# Designing a minibinder against ribosomal protein uS7c

The target is small ribosomal subunit protein uS7c from Pleurastrum terricola.

Target sequence: MSRRRTPKKRVIAPDALYNSVLVHTIVNHLMKKGKKSLAYMMFYETLSEIKQKTEQDPLEVIQKAVNNVRPLVIVKSRRVSGSTRQVPLSVDYEIGVALAIRWILAACRKRVGKSMISKMTNEFLDASKNIGNAIRKKDEIAKMAQANRAYARF

Starting binder: GDDDDESLEALGEKLLKGAKDFLKALFTKSKKKKKKAAKKFEKAIDKAMKKLKKEIKENGDDDDTDDLAALVVTKKRIHKKLEHYGVNQ

This is the structural model for those sequences.
Amino acid sequence: MSRRRTPKKRVIAPDALYNSVLVHTIVNHLMKKGKKSLAYMMFYETLSEIKQKTEQDPLEVIQKAVNNVRPLVIVKSRRVSGSTRQVPLSVDYEIGVALAIRWILAACRKRVGKSMISKMTNEFLDASKNIGNAIRKKDEIAKMAQANRAYARF
Amino acid sequence: GDDDDESLEALGEKLLKGAKDFLKALFTKSKKKKKKAAKKFEKAIDKAMKKLKKEIKENGDDDDTDDLAALVVTKKRIHKKLEHYGVNQ
Repeated sequence: MSRRRTPKKRVIAPDALYNSVLVHTIVNHLMKKGKKSLAYMMFYETLSEIKQKTEQDPLEVIQKAVNNVRPLVIVKSRRVSGSTRQVPLSVDYEIGVALAIRWILAACRKRVGKSMISKMTNEFLDASKNIGNAIRKKDEIAKMAQANRAYARF
Repeated sequence: GDDDDESLEALGEKLLKGAKDFLKALFTKSKKKKKKAAKKFEKAIDKAMKKLKKEIKENGDDDDTDDLAALVVTKKRIHKKLEHYGVNQ
């Protein structure tokens, strides 16, 4: 590492937090055709919008949104006695976080609005309040798992 | 000249730095810091828009058109945020 960058400057929570695995994961799901810097810019602008609207640390809002959407259980299609069934499976934390981010971004893309920045702002805000399309997706999956609990394995 | 033949990757890094610095400024109470960070971010946006417009004219890539639209939106929202925080422009 170049001596120019060492030691790392301690930056107020937003910079340290924005280099987190969560930010990286969200941007990777957002990125299209390898345009990493533009995806990062769009996400940071989304964080700026959330800051303006809530006057809270936007990463706390994002974290709460992801935690609220994160599933504890999913269903997987399996063949059981010649029939395809939706078998409930428990989900570990890391897989659950990835699913939450995927569902949030899919919900953003389905929202009515002119810009992806606006769509992300509103979906993350709604998810942090435990409402919105990503939460409905999580609830749908939870209901499916409950309906098929007879096939569950512990 | 001073166009510098900067790659889109190099301009992208300036965009990212501008976005990060502007967000940091929103956590401060200083209207001067917000205004300064916004000006730097806008300058990076304007350079990237100029590069993208040139490439769209030469290649006609629809993905670059979407990127240009995103930059236009971002620039507009910088001004809205400055207005929200009472920063004179």

All structures and changes in binding described here are computed predictions, not measurements.

## K81R

Lys81, on the binder's third helix, forms salt bridges with the target's Glu45 and Glu49 and packs against Ser48 and Glu49. At first pass, K81R seems to hurt predicted binding badly.

Arginine keeps the bridge to Glu45 and hydrogen-bonds to Ser48, but loses Glu49. Binder Leu23, Leu26 and Phe27 also give up packing contacts. The charge is unchanged, so the bulkier guanidinium group may be the problem. The starting design remains the baseline.

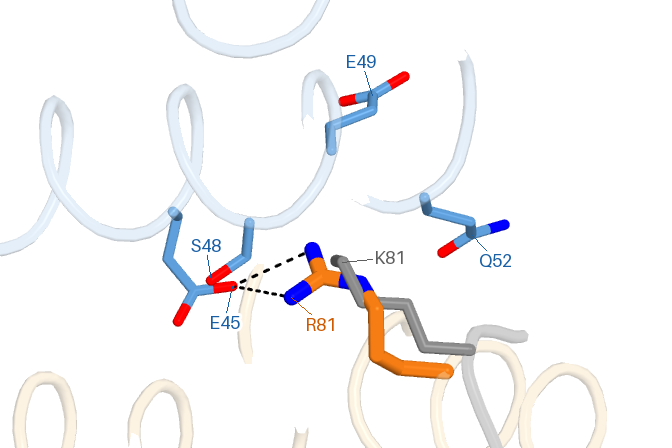
K81R near target Glu45, Ser48, Glu49 and Gln52, with the old side chain in gray, the new one in orange and target residues in blue. Here and below, any dashes link polar atoms that lie close in one sampled model; only those that persist from model to model count as bonds in the text.

## K24L

Lys24, on the binder's first helix, makes a salt bridge with target Asp15. With K24L, predicted binding goes down.

Leucine packs against target Leu17 instead, while binder Leu26 and Tyr85 lose some packing. A hydrophobic contact apparently does not make up for the polar one, and the substitution is dropped.

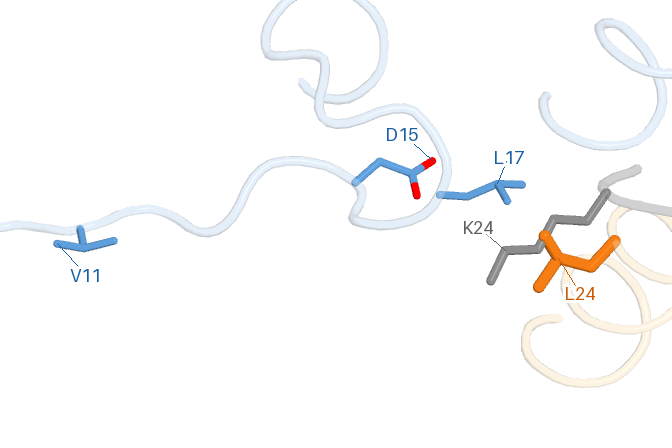
K24L beside target Val11, Asp15 and Leu17.

## F27H

Binder Phe27, further along the first helix, rests against the target's Pro14, Lys51, Asp57 and Pro58. The F27H design is predicted to bind more loosely than the baseline.

Histidine finds no lasting contact, and binder Ala19, Leu23 and Leu26 lose packing too, despite some gains on the third helix. Proline rings pair well with a nonpolar aromatic face, which the smaller, more polar imidazole likely supplies poorly. Phe27 stays.

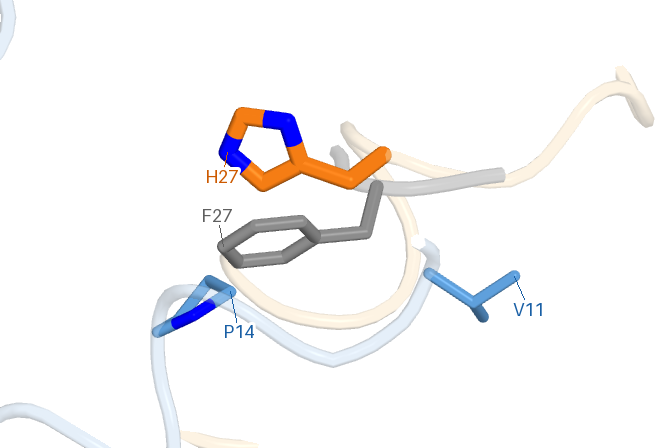
F27H near target Val11 and Pro14, with the old binder overlaid on the new pose.

## D67N

Asp67, on the binder's third helix, forms a salt bridge with target Lys35 and packs on Leu38. D67N comes back with a large predicted loss of affinity.

Asparagine still touches Leu38, but the salt bridge is gone. Because the two side chains are nearly the same shape, this points to the negative charge as what matters. Asp67 is kept.

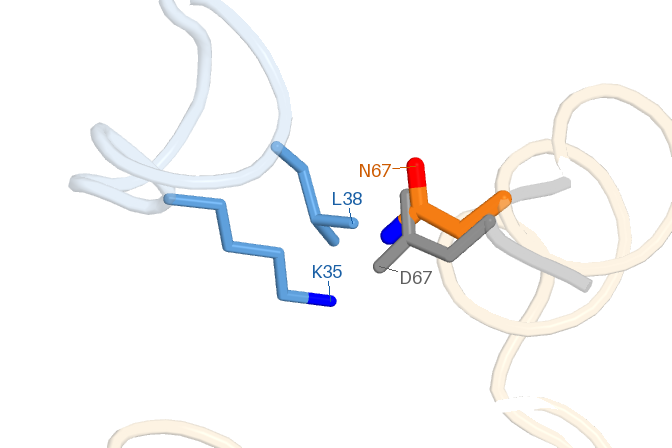
D67N with target Lys35 and Leu38.

## V73N

Val73, also on the binder's third helix, packs against Ser115 in a target loop. The V73N variant is predicted to be affinity-lowering.

Asparagine makes no stable contact with the target, although binder Arg77 picks up a hydrogen bond to Ser115. The amide may simply fit this spot poorly. The baseline is unchanged.

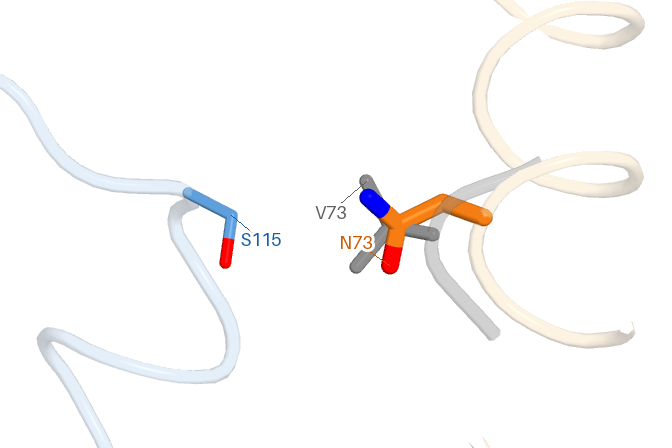
V73N next to target Ser115.

## F41W

Phe41, on the binder's second helix, packs against target Met41. The F41W substitution reduces computed affinity for the target.

Tryptophan keeps that contact and also reaches target Glu45. Nothing is visibly lost, so the contacts do not explain the drop. Phenylalanine stays.

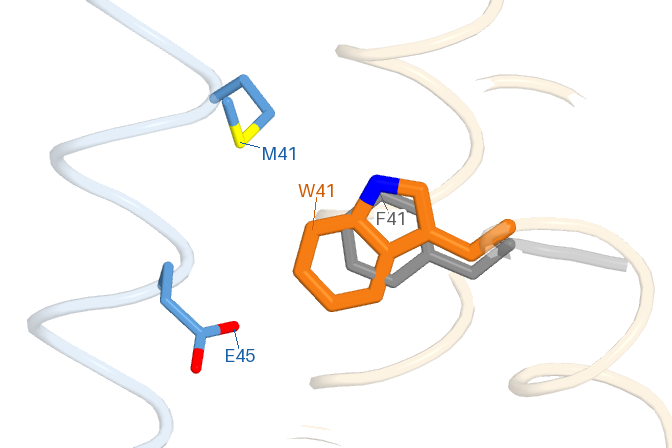
F41W with target Met41 and Glu45.

## K24T+V73S

This design replaces binder Lys24, the partner of target Asp15, along with Val73, which lies against target Ser115. Together, the substitutions seem to help predicted binding.

Thr24 gives up the salt bridge but packs on target Pro14 and hydrogen-bonds to Tyr18, including through the backbone. Ser73 only grazes Ser115. Binder Arg77 gains a hydrogen bond to that serine and packing on Glu45, while Ala19 reaches target Tyr44.

Threonine's hydroxyl offers a hydrogen bond that leucine's side chain could not, but neither substitution is tested alone, so the credit belongs to the pair. K24T+V73S becomes the baseline.

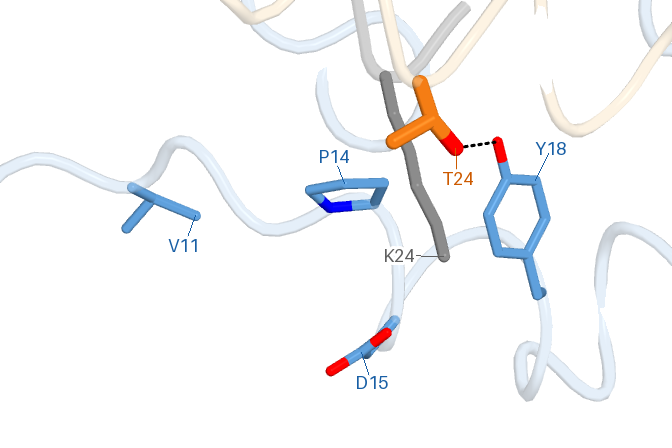
K24T among target Val11, Pro14, Asp15 and Tyr18.

## K81Q

Binder Lys81 still bridges the target's Glu45 and Glu49 and packs on Ser48 and Glu49. With glutamine in its place, predicted binding goes up.

Gln81 trades those contacts for a hydrogen bond to Glu45. Given that arginine fared so poorly, fit seems to count for more than positive charge here. A shorter, neutral side chain may be easier to accommodate at the interface. K81Q joins the baseline.

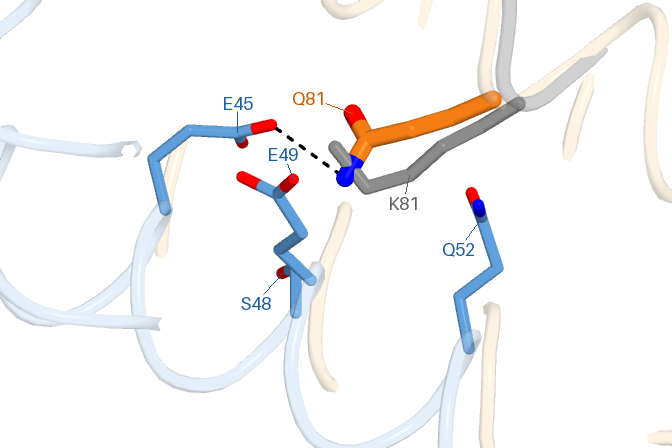
K81Q facing target Glu45, Ser48, Glu49 and Gln52.

## L23V

In the current baseline, Leu23 on the binder's first helix nestles among target Leu17, Tyr18, Tyr44, Leu47 and Ser48. L23V is expected to be a far weaker binder.

Valine merely brushes Leu17 and Tyr44. Binder Ala19 and Lys20 lose their packing on Tyr44, and Lys20 loses a backbone hydrogen bond with target Tyr18. The shorter side chain likely leaves this largely hydrophobic pocket underfilled. Leu23 is retained.

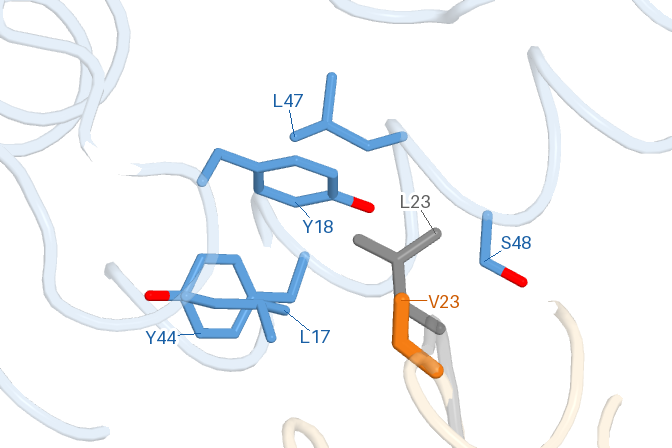
L23V with target Leu17, Tyr18, Tyr44, Leu47 and Ser48.

## A19E

Binder Ala19, a turn earlier on the same helix, lies against target Met41 and Tyr44. For A19E, the prediction is a steep loss of affinity.

Glutamate keeps both contacts and even hydrogen-bonds to the backbone of target Glu45, but it brings its own negative charge close to that residue's. The binder shifts, and Leu23 loses target Tyr18 and Leu47. Repulsion and added bulk could both contribute. Alanine stays.

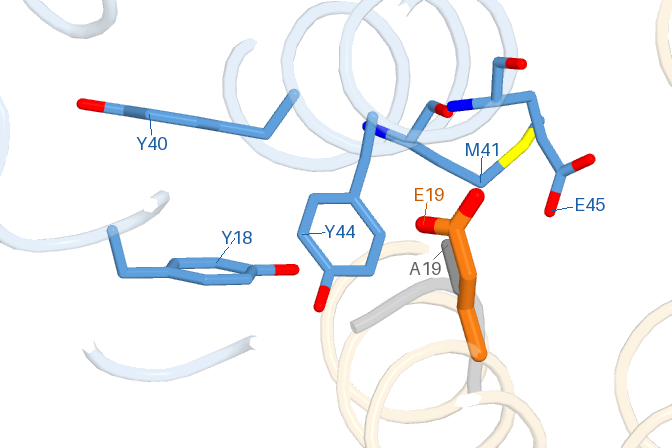
A19E near target Tyr18, Tyr40, Met41, Tyr44 and Glu45.

## L23Y

This design returns to binder Leu23 and its pocket of target Leu17, Tyr18, Tyr44, Leu47 and Ser48. The L23Y variant is predicted to be strongly affinity-lowering.

Tyrosine holds on to only Tyr18 and Ser48, and binder Glu13, Ala19 and Lys20 each lose an interaction. New contacts from binder Leu71 and Arg77 do not compensate. With valine apparently too short and tyrosine too bulky, the pocket seems selective for shape. The baseline keeps leucine.

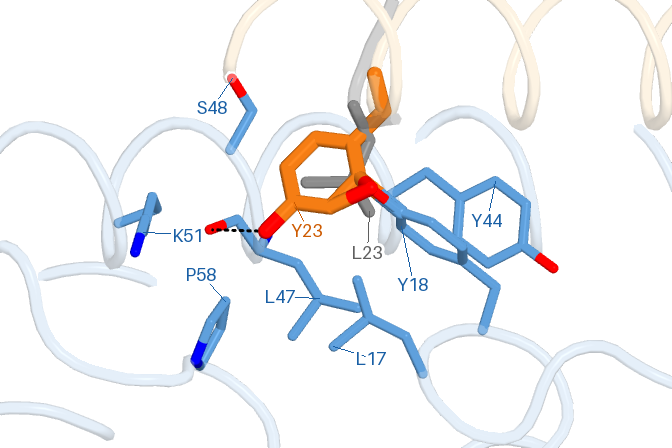
L23Y among target Leu17, Tyr18, Tyr44, Leu47, Ser48, Lys51 and Pro58.

## A70L

Ala70, on the binder's third helix, has no consistent contact with the target. The A70L substitution enhances modelled affinity.

Leucine reaches a hydrophobic patch formed by target Leu38, Met41, Met42 and Ile117. Binder Arg77 adds a hydrogen bond to target Ser118, while Asp64 loses its salt bridge with target Lys35. Burying nonpolar surface that alanine could not reach probably outweighs that loss. A70L is carried into the baseline.

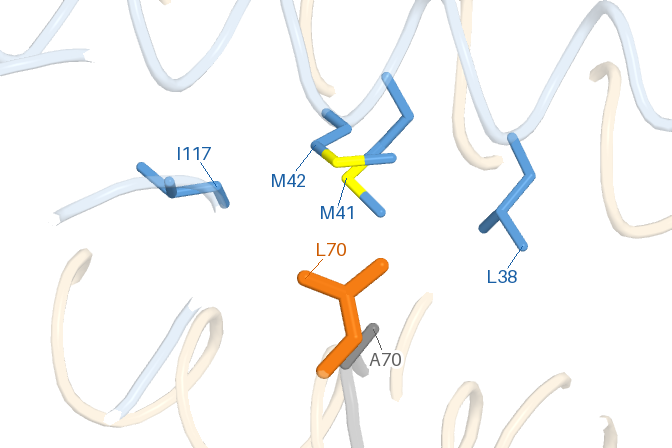
A70L with target Leu38, Met41, Met42 and Ile117.

## E13K+L16A

On the binder's first helix, Glu13 hydrogen-bonds to target Ser37, and Leu16 packs against Ser37, Tyr40 and Tyr44. In the prediction, E13K+L16A seems binding-neutral.

Lys13 hardly reaches Ser37, Ala16 touches only that serine, and binder Leu23 loses Tyr44. These contacts may contribute little, though the two substitutions could also offset each other. The baseline stands.

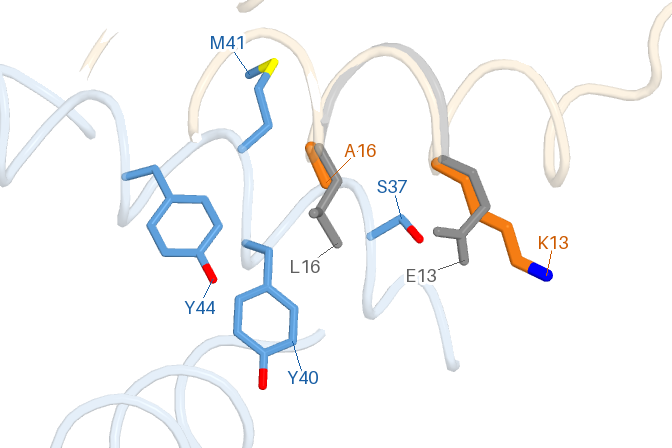
L16A and E13K near target Ser37, Tyr40, Met41 and Tyr44.

## A19L+L23E

Binder Ala19 now touches target Met41, while Leu23 fills the pocket lined by target Leu17, Tyr18, Tyr44, Leu47 and Ser48. With A19L+L23E, predicted binding falls sharply.

Leu19 packs on Tyr44 instead, and Glu23 makes no sustained contact. The binder moves, and Lys20 loses its hold on target Tyr18. A carboxylate is a poor match for a hydrophobic pocket, but the larger residue at position 19 may share the blame. Neither substitution is kept.

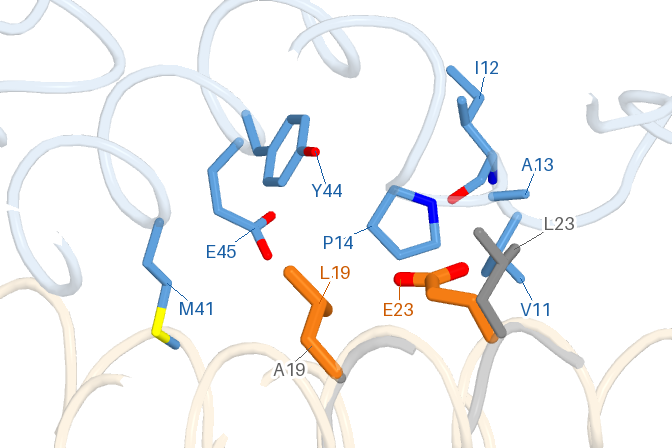
L23E and A19L with target Val11, Ile12, Ala13, Pro14, Met41, Tyr44 and Glu45, with the old binder overlaid on the new pose.

## E13L+K20R

Binder Glu13 hydrogen-bonds to target Ser37, and Lys20 packs on target Tyr18 and Tyr44, with a backbone hydrogen bond to Tyr18. E13L+K20R is about level with the baseline in predicted affinity.

Leu13 scarcely touches Ser37, while Arg20 reproduces the lysine's contacts, plausibly because either long side chain can lie along the tyrosine rings. The hydrogen bond to Ser37 again looks dispensable. The baseline does not change.

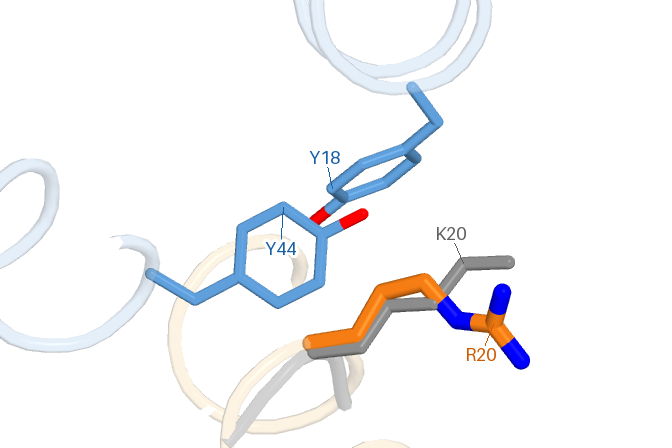
K20R with target Tyr18 and Tyr44.

## The final design: K24T+A70L+V73S+K81Q

This combination is the best overall. It is predicted to bind far better than the starting design, and its interface is modelled with confidence.

Final binder: GDDDDESLEALGEKLLKGAKDFLTALFTKSKKKKKKAAKKFEKAIDKAMKKLKKEIKENGDDDDTDDLALLVSTKKRIHKQLEHYGVNQ

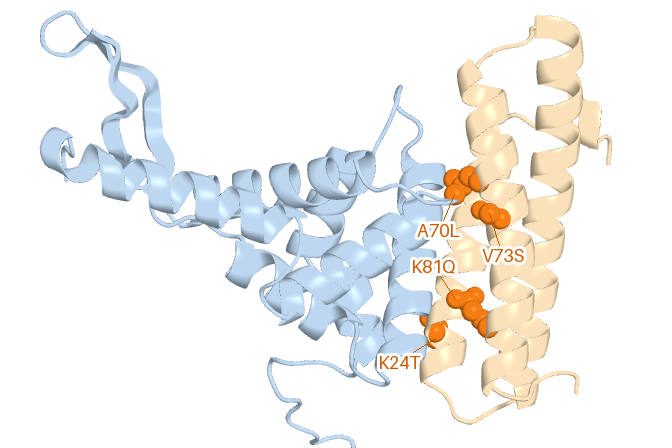
The final complex, with the target in pale blue, the binder in pale orange and the side chains that differ from the start as orange spheres.

## What this target wants from a binder

The predictions favor well-fitted hydrophobic side chains on the binder's first and third helices. Leu23 suits the pocket around target Tyr18, Tyr44 and Leu47, Phe27 covers target Pro14 and Pro58, and Leu70 fills the patch around target Met41, Met42 and Ile117. Position 19 does best as a small alanine, and binder position 41 prefers phenylalanine to tryptophan.

Among polar contacts, they favor a negative charge at binder position 67 opposite target Lys35, and a neutral glutamine at 81, which in the final model hydrogen-bonds to target Glu45 and Glu49. Binder Thr24, hydrogen-bonded to target Tyr18, is favored together with Ser73. Arg77 links target Glu49, Ser115 and Ser118, though it is never varied. Binder positions 13, 16 and 20 appear tolerant in the pairs tested.

The predictions argue against shrinking or enlarging Leu23, placing an acid at 19 near target Glu45, or neutralizing Asp67. They also disfavor leucine at 24, histidine at 27, asparagine at 73 and arginine at 81.